# Fitting a nanobody to a grass HMA domain

A lysine juts from a strand of the target, an HMA domain-containing protein from the grass family, beside a cysteine-bearing helix and loop. The binder facing this site is a 112-residue nanobody.

Target sequence: MPTIIVSVDLECGRCRAKIQKVLNRIQEKGEFCIDDIDFDEKNNKVKVTGPFDPDKLADKLCCKACKIIKQIEIVEPRRPSPRRSPRRRSRPRHRRRRRRSRPAAAGYS

Starting nanobody: EVQLVESGGGLVQAGGSLRLSCVASGINVRLTRIAWYRQPPGNERDWVATILMPQKELADSVKGRFTVSRDNAKNTLYLQMNSLEPEDTATYYCWDEFNKIWGQGTLVTVSS

A model of the two together, with the target as the first chain:
């Protein structure tokens, strides 16, 4: 399934509220089928995954929130990022499990 | 490495037209918020236009005279400038806000 990664300054309260509101409205209208939305505050990214057309969802996001979006990355199965740099091993804290667990107390809406 | 290279500047008479290009490398020009700025001689850089995906925005001072567009296959942005006035004389720059990269600029001189 495609993923859109949206770069937004999530430390800016207005920007965070705006992108959350836009995503909530998109989900309510049901025009796009979204399986997961992950706010990665540390990296200022919002990751949206689902069986949607990523170009059309990116267009919709830009239509509603263009002034706060700095960049969009579209990740599709057939073009993985070739960042061959070894990103890796430096964080051996049992990681790589994937699910970015967000603290329940972070119920920002 | 992200790089922006502007071109197309030159000398033009008032009322004339000019098209500037900004060739990008290291980014996808369709998916990155990129802006045109201009710096008149002896002044600060002023915002002119921004483009991201299909969304475009232009400064009030150039609305109706300038348009912004891009060619995704060439990874290039354009600034079409029509009805040029002497006050449009400036060095024009592309700005990648996410990566914080300026281009080198291209000089536009509008003579009366």
């Amino acid at each position: 399934m495609p993923t859109i990664i949206v770069s937004v300054d999530l430390e800016c309260g207005r920007c965070r509220a705006k992108i959350q509101k836009v995503l909530n409205r998109i989900q309510e209208k049901g025009e796009f089928c979204i399986d997961d939305i992950d706010f990665d505050e540390k990296n200022n990214k919002v990751k949206v995954t689902g069986p949607f057309d990523p170009d059309k969802l990116a267009d919709k996001l830009c239509c509603k929130a263009c002034k706060i979006i700095k960049q969009i990355e579209i990740v599709e199965p057939r073009r993985p990022s070739p960042r061959r740099s070894p990103r890796r091993r430096s964080r051996p804290r049992h990681r790589r499990r994937r699910r970015r667990s967000r603290p329940a107390a972070a119920g920002y809406s | 490495e992200v790089q922006l290279v502007e071109s197309g500047g030159g000398l033009v008479q008032a009322g004339g037209s000019l098209r500037l290009s900004c060739v990008a490398s290291g980014i996808n020009v369709r998916l990155t918020r990129i802006a045109w700025y201009r710096q008149p001689p002896g002044n600060e850089r002023d915002w002119v236009a921004t483009i991201l995906m299909p969304q475009k925005e232009l400064a009030d001072s150039v609305k109706g005279r300038f348009t912004v567009s891009r060619d995704n296959a060439k990874n290039t942005l354009y600034l079409q400038m029509n009805s040029l006035e002497p006050e449009d004389t400036a060095t024009y720059y592309c700005w990648d806000e996410f990566n914080k990269i300026w281009g080198q600029g291209t000089l536009v001189t509008v003579s009366s």

Numbering runs sequentially along each chain, not by an antibody scheme. All structures and outcomes here are computed predictions, untested by experiment. Each variant is compared with its parent, the best design so far.

## 1. R33T and L52A

In the binder's CDR1, R33 lies against target K67 and K70 and hydrogen-bonds to the backbones of C66 and K70. In CDR2, L52 covers target C62, C66 and I69. Is predicted binding lower or higher after R33T and L52A?

Far lower, with no reliable placement on the target. Shortening both side chains may leave the interface underfilled.

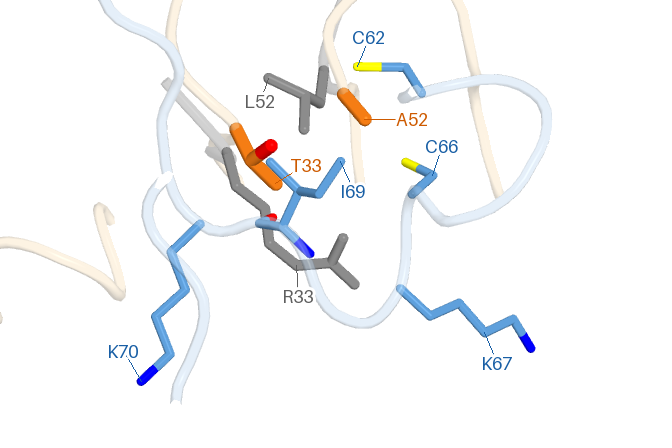
R33T and L52A on the parent's pose near target C62, C66 and K70, with old side chains gray, new ones orange and target residues blue. In every panel, a dashed line is a polar contact in that particular model; the discussion ignores those that don't recur across predictions.

## 2. F98V

The binder's F98, in CDR3, rests against target S7, K70 and Q71. True or false: F98V is predicted to bind less tightly than the parent.

True, by a wide margin, and its position becomes uncertain. Short, branched valine probably cannot reach across these strand residues.

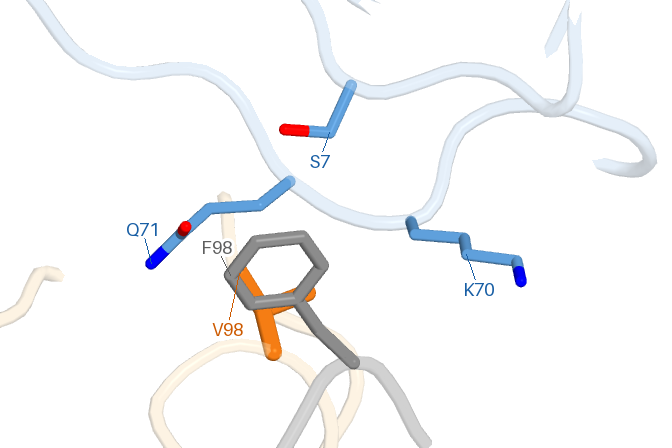
F98V beside target S7, K70 and Q71.

## 3. R33P and F98N

Binder residues R33 and F98 both touch target K70. Do R33P and F98N make a better or a worse predicted binder?

A much worse one, without a dependable pose. Proline lacks an amide hydrogen and may disrupt backbone pairing with K70, though asparagine could also contribute.

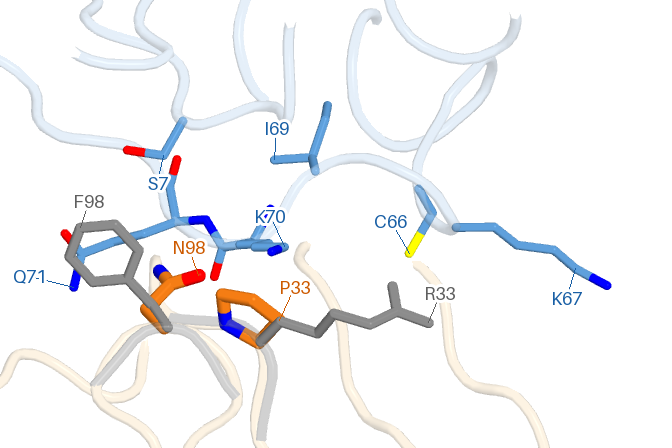
R33P and F98N on the parent's pose near target C66, K70 and Q71.

## 4. R33P and F98H

Here R33P accompanies F98H, which sets a smaller, polar ring where phenylalanine meets target S7, K70 and Q71. Is this variant a weaker or stronger predicted partner?

Far weaker, it appears, and no clear binding mode emerges. Proline is again a suspect, but is not tested alone.

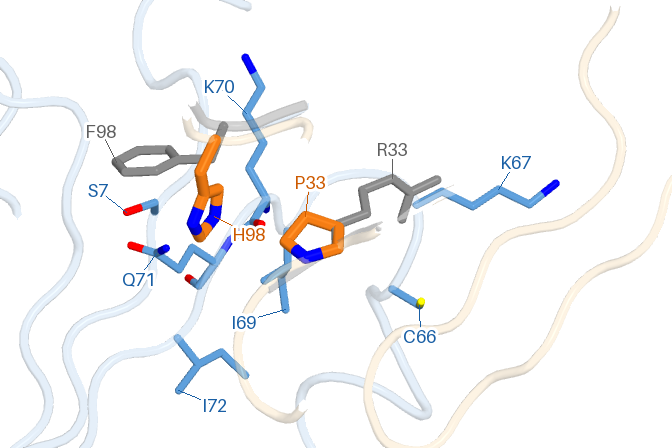
R33P and F98H on the parent's pose near target C66, K70 and Q71.

## 5. T32A and L52R

The binder's T32, in CDR1, only grazes target K70 and Q71, while L52 covers C62, C66 and I69. Should T32A with L52R be considered a predicted gain of binding?

No, it is a large loss, leaving the pose unresolved. Arginine plausibly suits this nonpolar patch poorly, although T32A may share the blame.

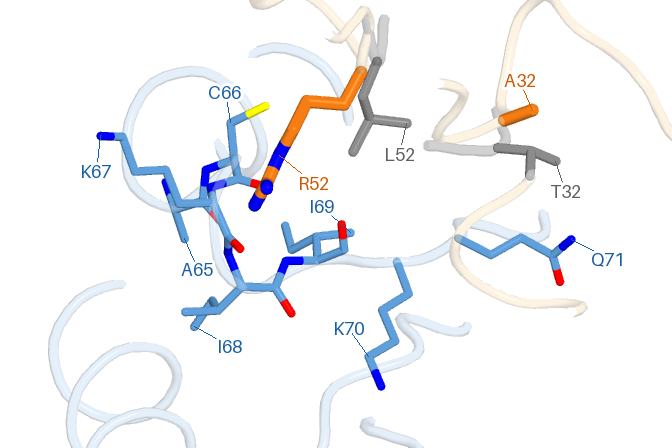
T32A and L52R on the parent's pose near target C66, I69 and K70.

## 6. E57G and F98Y

The binder's E57, in CDR2, forms a salt bridge with target K67, and F98 meets S7, K70 and Q71. How does E57G with F98Y fare in the prediction?

It fares far worse and finds no convincing fit. Removing the charge pair, loosening the backbone or adding a hydroxyl to the ring could each be responsible.

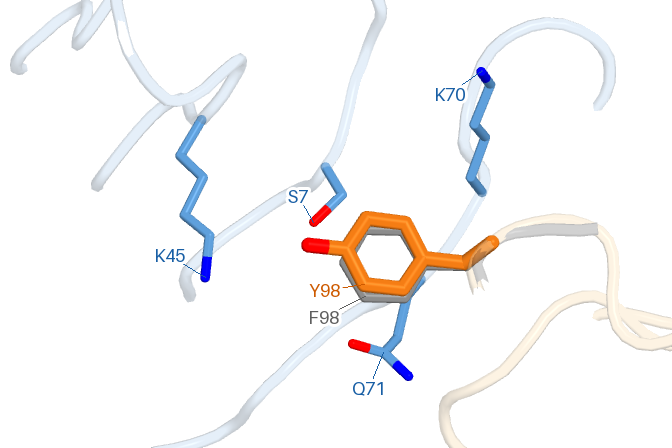
F98Y on the parent's pose near target S7, K45, K70 and Q71.

## 7. T32Y and M53F

The binder's T32 skims target K70 and Q71, and M53 in CDR2 nestles against helix residues A58, D59 and C62. Is predicted binding lower or higher after T32Y and M53F?

Much lower, and the arrangement is uncertain. Either rigid ring may crowd a space that suits a smaller or more flexible side chain.

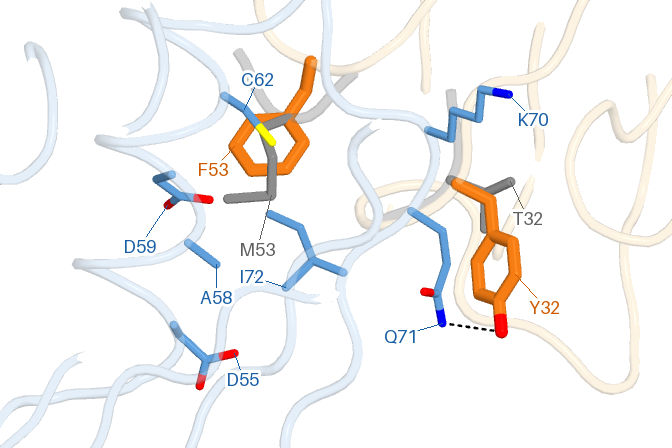
T32Y and M53F near target A58, D59, C62, K70 and Q71.

## 8. T32I and L52F

T32I and L52F add nonpolar bulk where the binder brushes target K70 and Q71 and covers C62, C66 and I69. True or false: this variant is expected to bind less tightly than the parent.

True, far less tightly, with no trustworthy pose. Leucine's shape may matter beyond its hydrophobicity, but every replacement for it comes with another substitution.

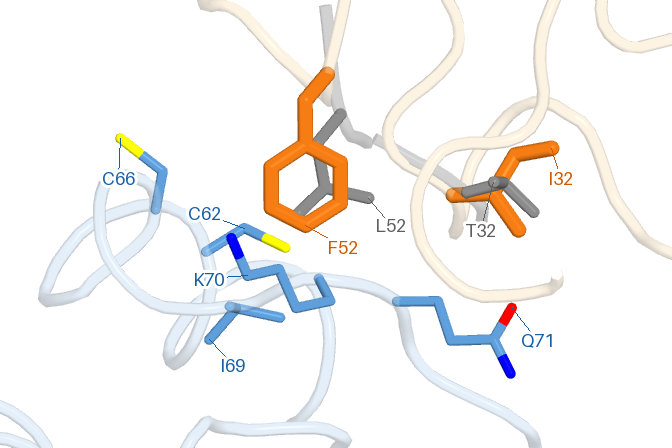
T32I and L52F near target C62, C66, I69 and K70.

## 9. L31M and Q55W

The binder's L31, in CDR1, pairs backbones with target I72 and touches I72 and I74. Its Q55, in CDR2, spans target C62, C63 and C66. Do L31M and Q55W make a better or a worse predicted binder?

Neither; it stays comparable. M31 preserves leucine's contacts, while W55 reaches only C66, which binder L52 releases as the pose shifts. The retained strand pairing may help the interface absorb these changes.

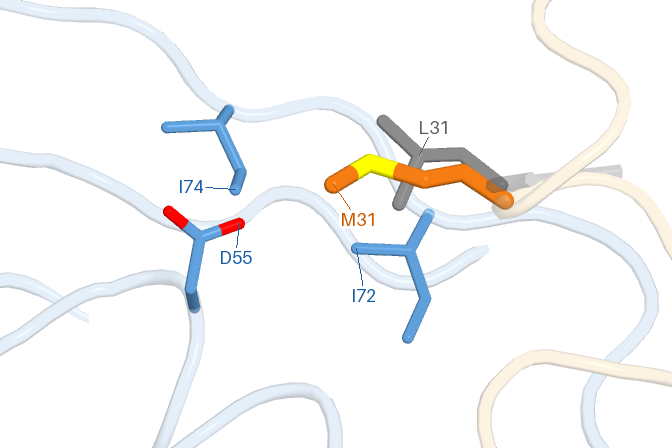
L31M beside target D55, I72 and I74.

## 10. R33L and F98N

R33L removes the charged group from a residue bonded to the target's C66 backbone, and F98N removes the ring beside S7, K70 and Q71. Is this variant a weaker or stronger predicted partner?

Much weaker, it seems, with no settled placement. Both variants carrying N98 do poorly, perhaps because asparagine is too short, but both also alter R33.

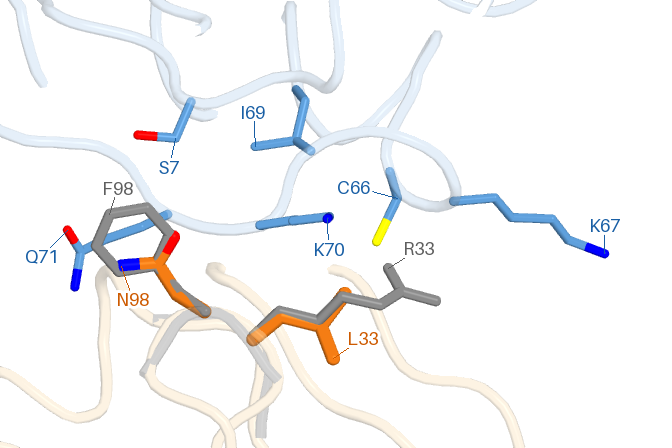
R33L and F98N on the parent's pose near target C66, K70 and Q71.

## 11. R33A and F98Q

R33A and F98Q alter the same binder residues flanking target K70. Should this pair be considered a predicted gain of binding?

No, it is about neutral. A33 keeps the backbone bond and contact with target K70, and Q98 touches K70 and Q71. In the shifted pose, binder E97 reaches K70 while L52 leaves C66. Neither arginine nor an aromatic ring is therefore indispensable, and glutamine's length may help.

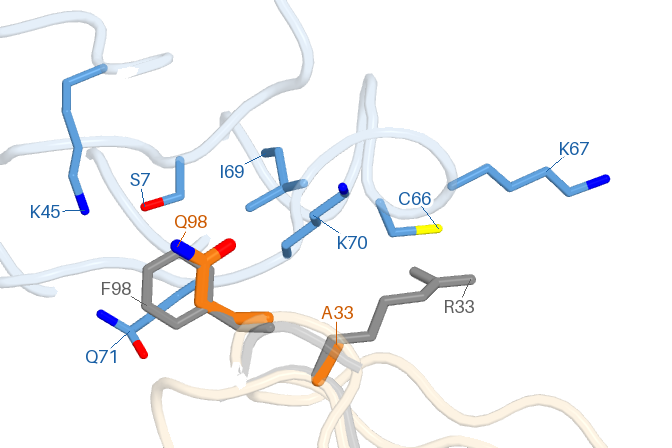
R33A and F98Q near target C66, K70 and Q71.

## 12. I27A and F98H

The binder's I27, in CDR1, has no lasting target contact, while F98 lies against S7, K70 and Q71. How does I27A with F98H fare in the prediction?

It fares better and becomes the parent. A27 still makes no steady contact. H98 loses target S7 but keeps K70 and Q71, and the pose moves so that binder E97 meets K70. A polar ring may suit these polar neighbors, though I27A could act indirectly. This also points toward proline as the problem in variant 4.

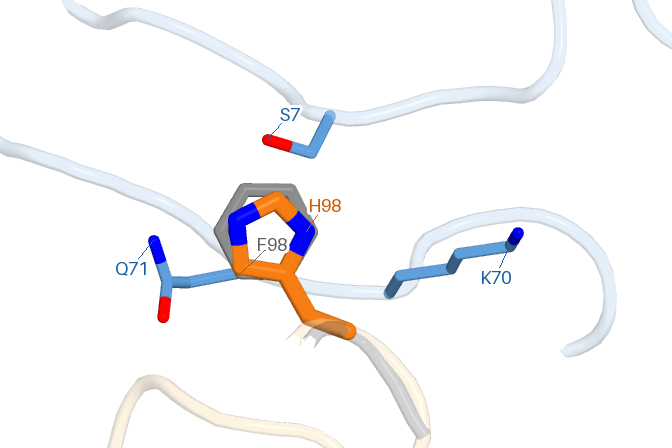
F98H near target S7, K70 and Q71, with the earlier binder laid onto the new pose.

## 13. Q55M and E97D

The binder's Q55 lies across target C62, C63 and C66, and E97 in CDR3 touches K70. Is predicted binding lower or higher after Q55M and E97D?

Higher, and both substitutions carry forward. M55 keeps the cysteine contacts, D97 adds a salt bridge to target K70, and the pose adjusts so that binder H98 hydrogen-bonds to Q71. Better charge placement and a less polar cover for the cysteines may both contribute.

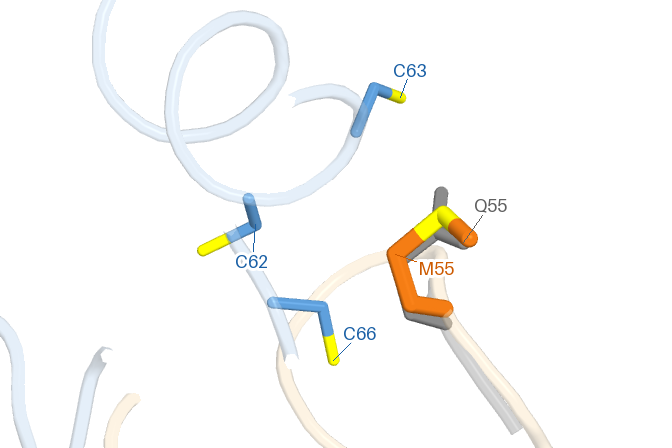
Q55M beside target C62, C63 and C66.

## 14. P54Y

The binder's P54, in CDR2, sits against target D59. True or false: P54Y is predicted to bind less tightly than the parent.

False; binding is roughly equal, and the parent stays. Y54 still touches D59, while a shift takes binder M55 away from target C63. The larger ring apparently adds little.

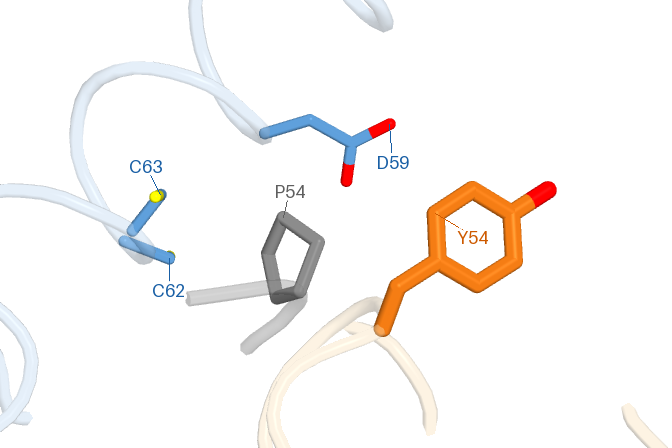
P54Y beside target D59, C62 and C63.

## 15. M55L and E57Y

The binder's M55 covers target C62, C63 and C66, while E57 now only brushes K67. Do M55L and E57Y make a better or a worse predicted binder?

A far worse one. L55 retains the cysteine contacts and Y57 grazes target C66, so contacts hardly explain the drop. Losing an acid near K67 may matter, as in variant 6, but neither variant isolates that change.

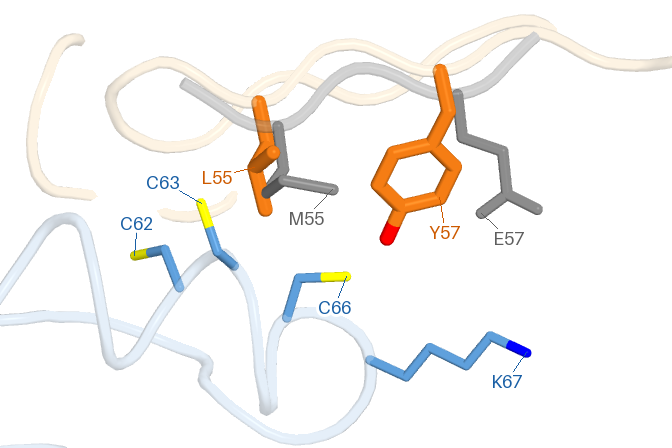
M55L and E57Y near target C62, C63, C66 and K67.

## 16. P54D

P54D puts an acid in place of the binder proline that touches target D59. Is this variant a weaker or stronger predicted partner?

Far stronger, it appears, and P54D is kept. D54 stays against D59 and gains a backbone hydrogen bond to it, while binder M55 loses target C63 in the shifted pose. Replacing proline frees a backbone amide, but tyrosine does so too without benefit. Aspartate may favor a loop shape that allows the bond, outweighing the repulsion between the acids.

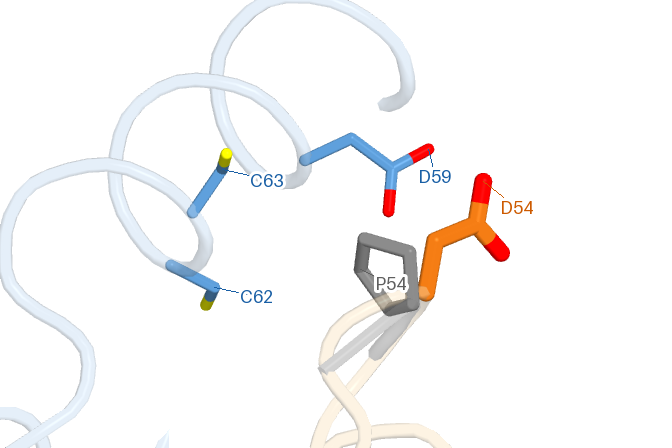
P54D beside target D59, C62 and C63.

## What this target wants

The best design overall is variant 16, which carries I27A, P54D, Q55M, E97D and F98H. It has a confidently modelled interface and is predicted to bind far better than the start.

Final nanobody: EVQLVESGGGLVQAGGSLRLSCVASGANVRLTRIAWYRQPPGNERDWVATILMDMKELADSVKGRFTVSRDNAKNTLYLQMNSLEPEDTATYYCWDDHNKIWGQGTLVTVSS

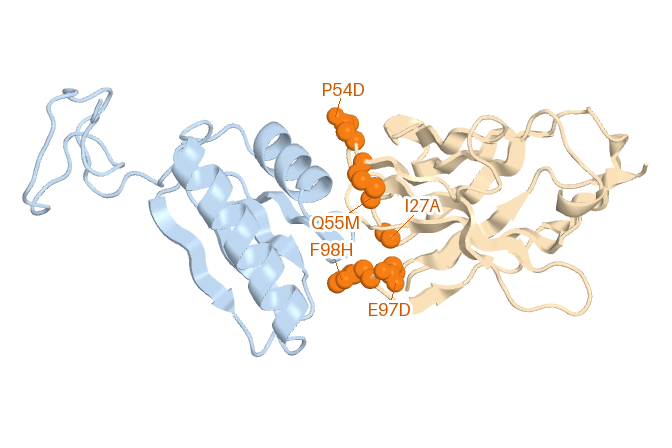
The final complex, with the target pale blue, the binder pale orange and side chains that differ from the start as orange spheres.

Along the target's strand, the predictions favor backbone pairing from binder positions 31 and 33 to I72 and K70, with leucine or methionine at 31. They also favor a short acid at 97 for target K70 and histidine at 98 for Q71.

Over the target's helix and loop, the favored arrangement has nonpolar binder residues L52, M53 and M55 covering the cysteine-rich patch, R30 pairing with target D55, and D54 bonding through its backbone to target D59. Aspartate at 54 is the only gain traced to a single substitution.

The clearest thing to avoid is valine at 98. Proline at 33, asparagine at 98, a ring at 53 and replacements for T32, L52 or E57 are also disfavored, though only as parts of paired substitutions.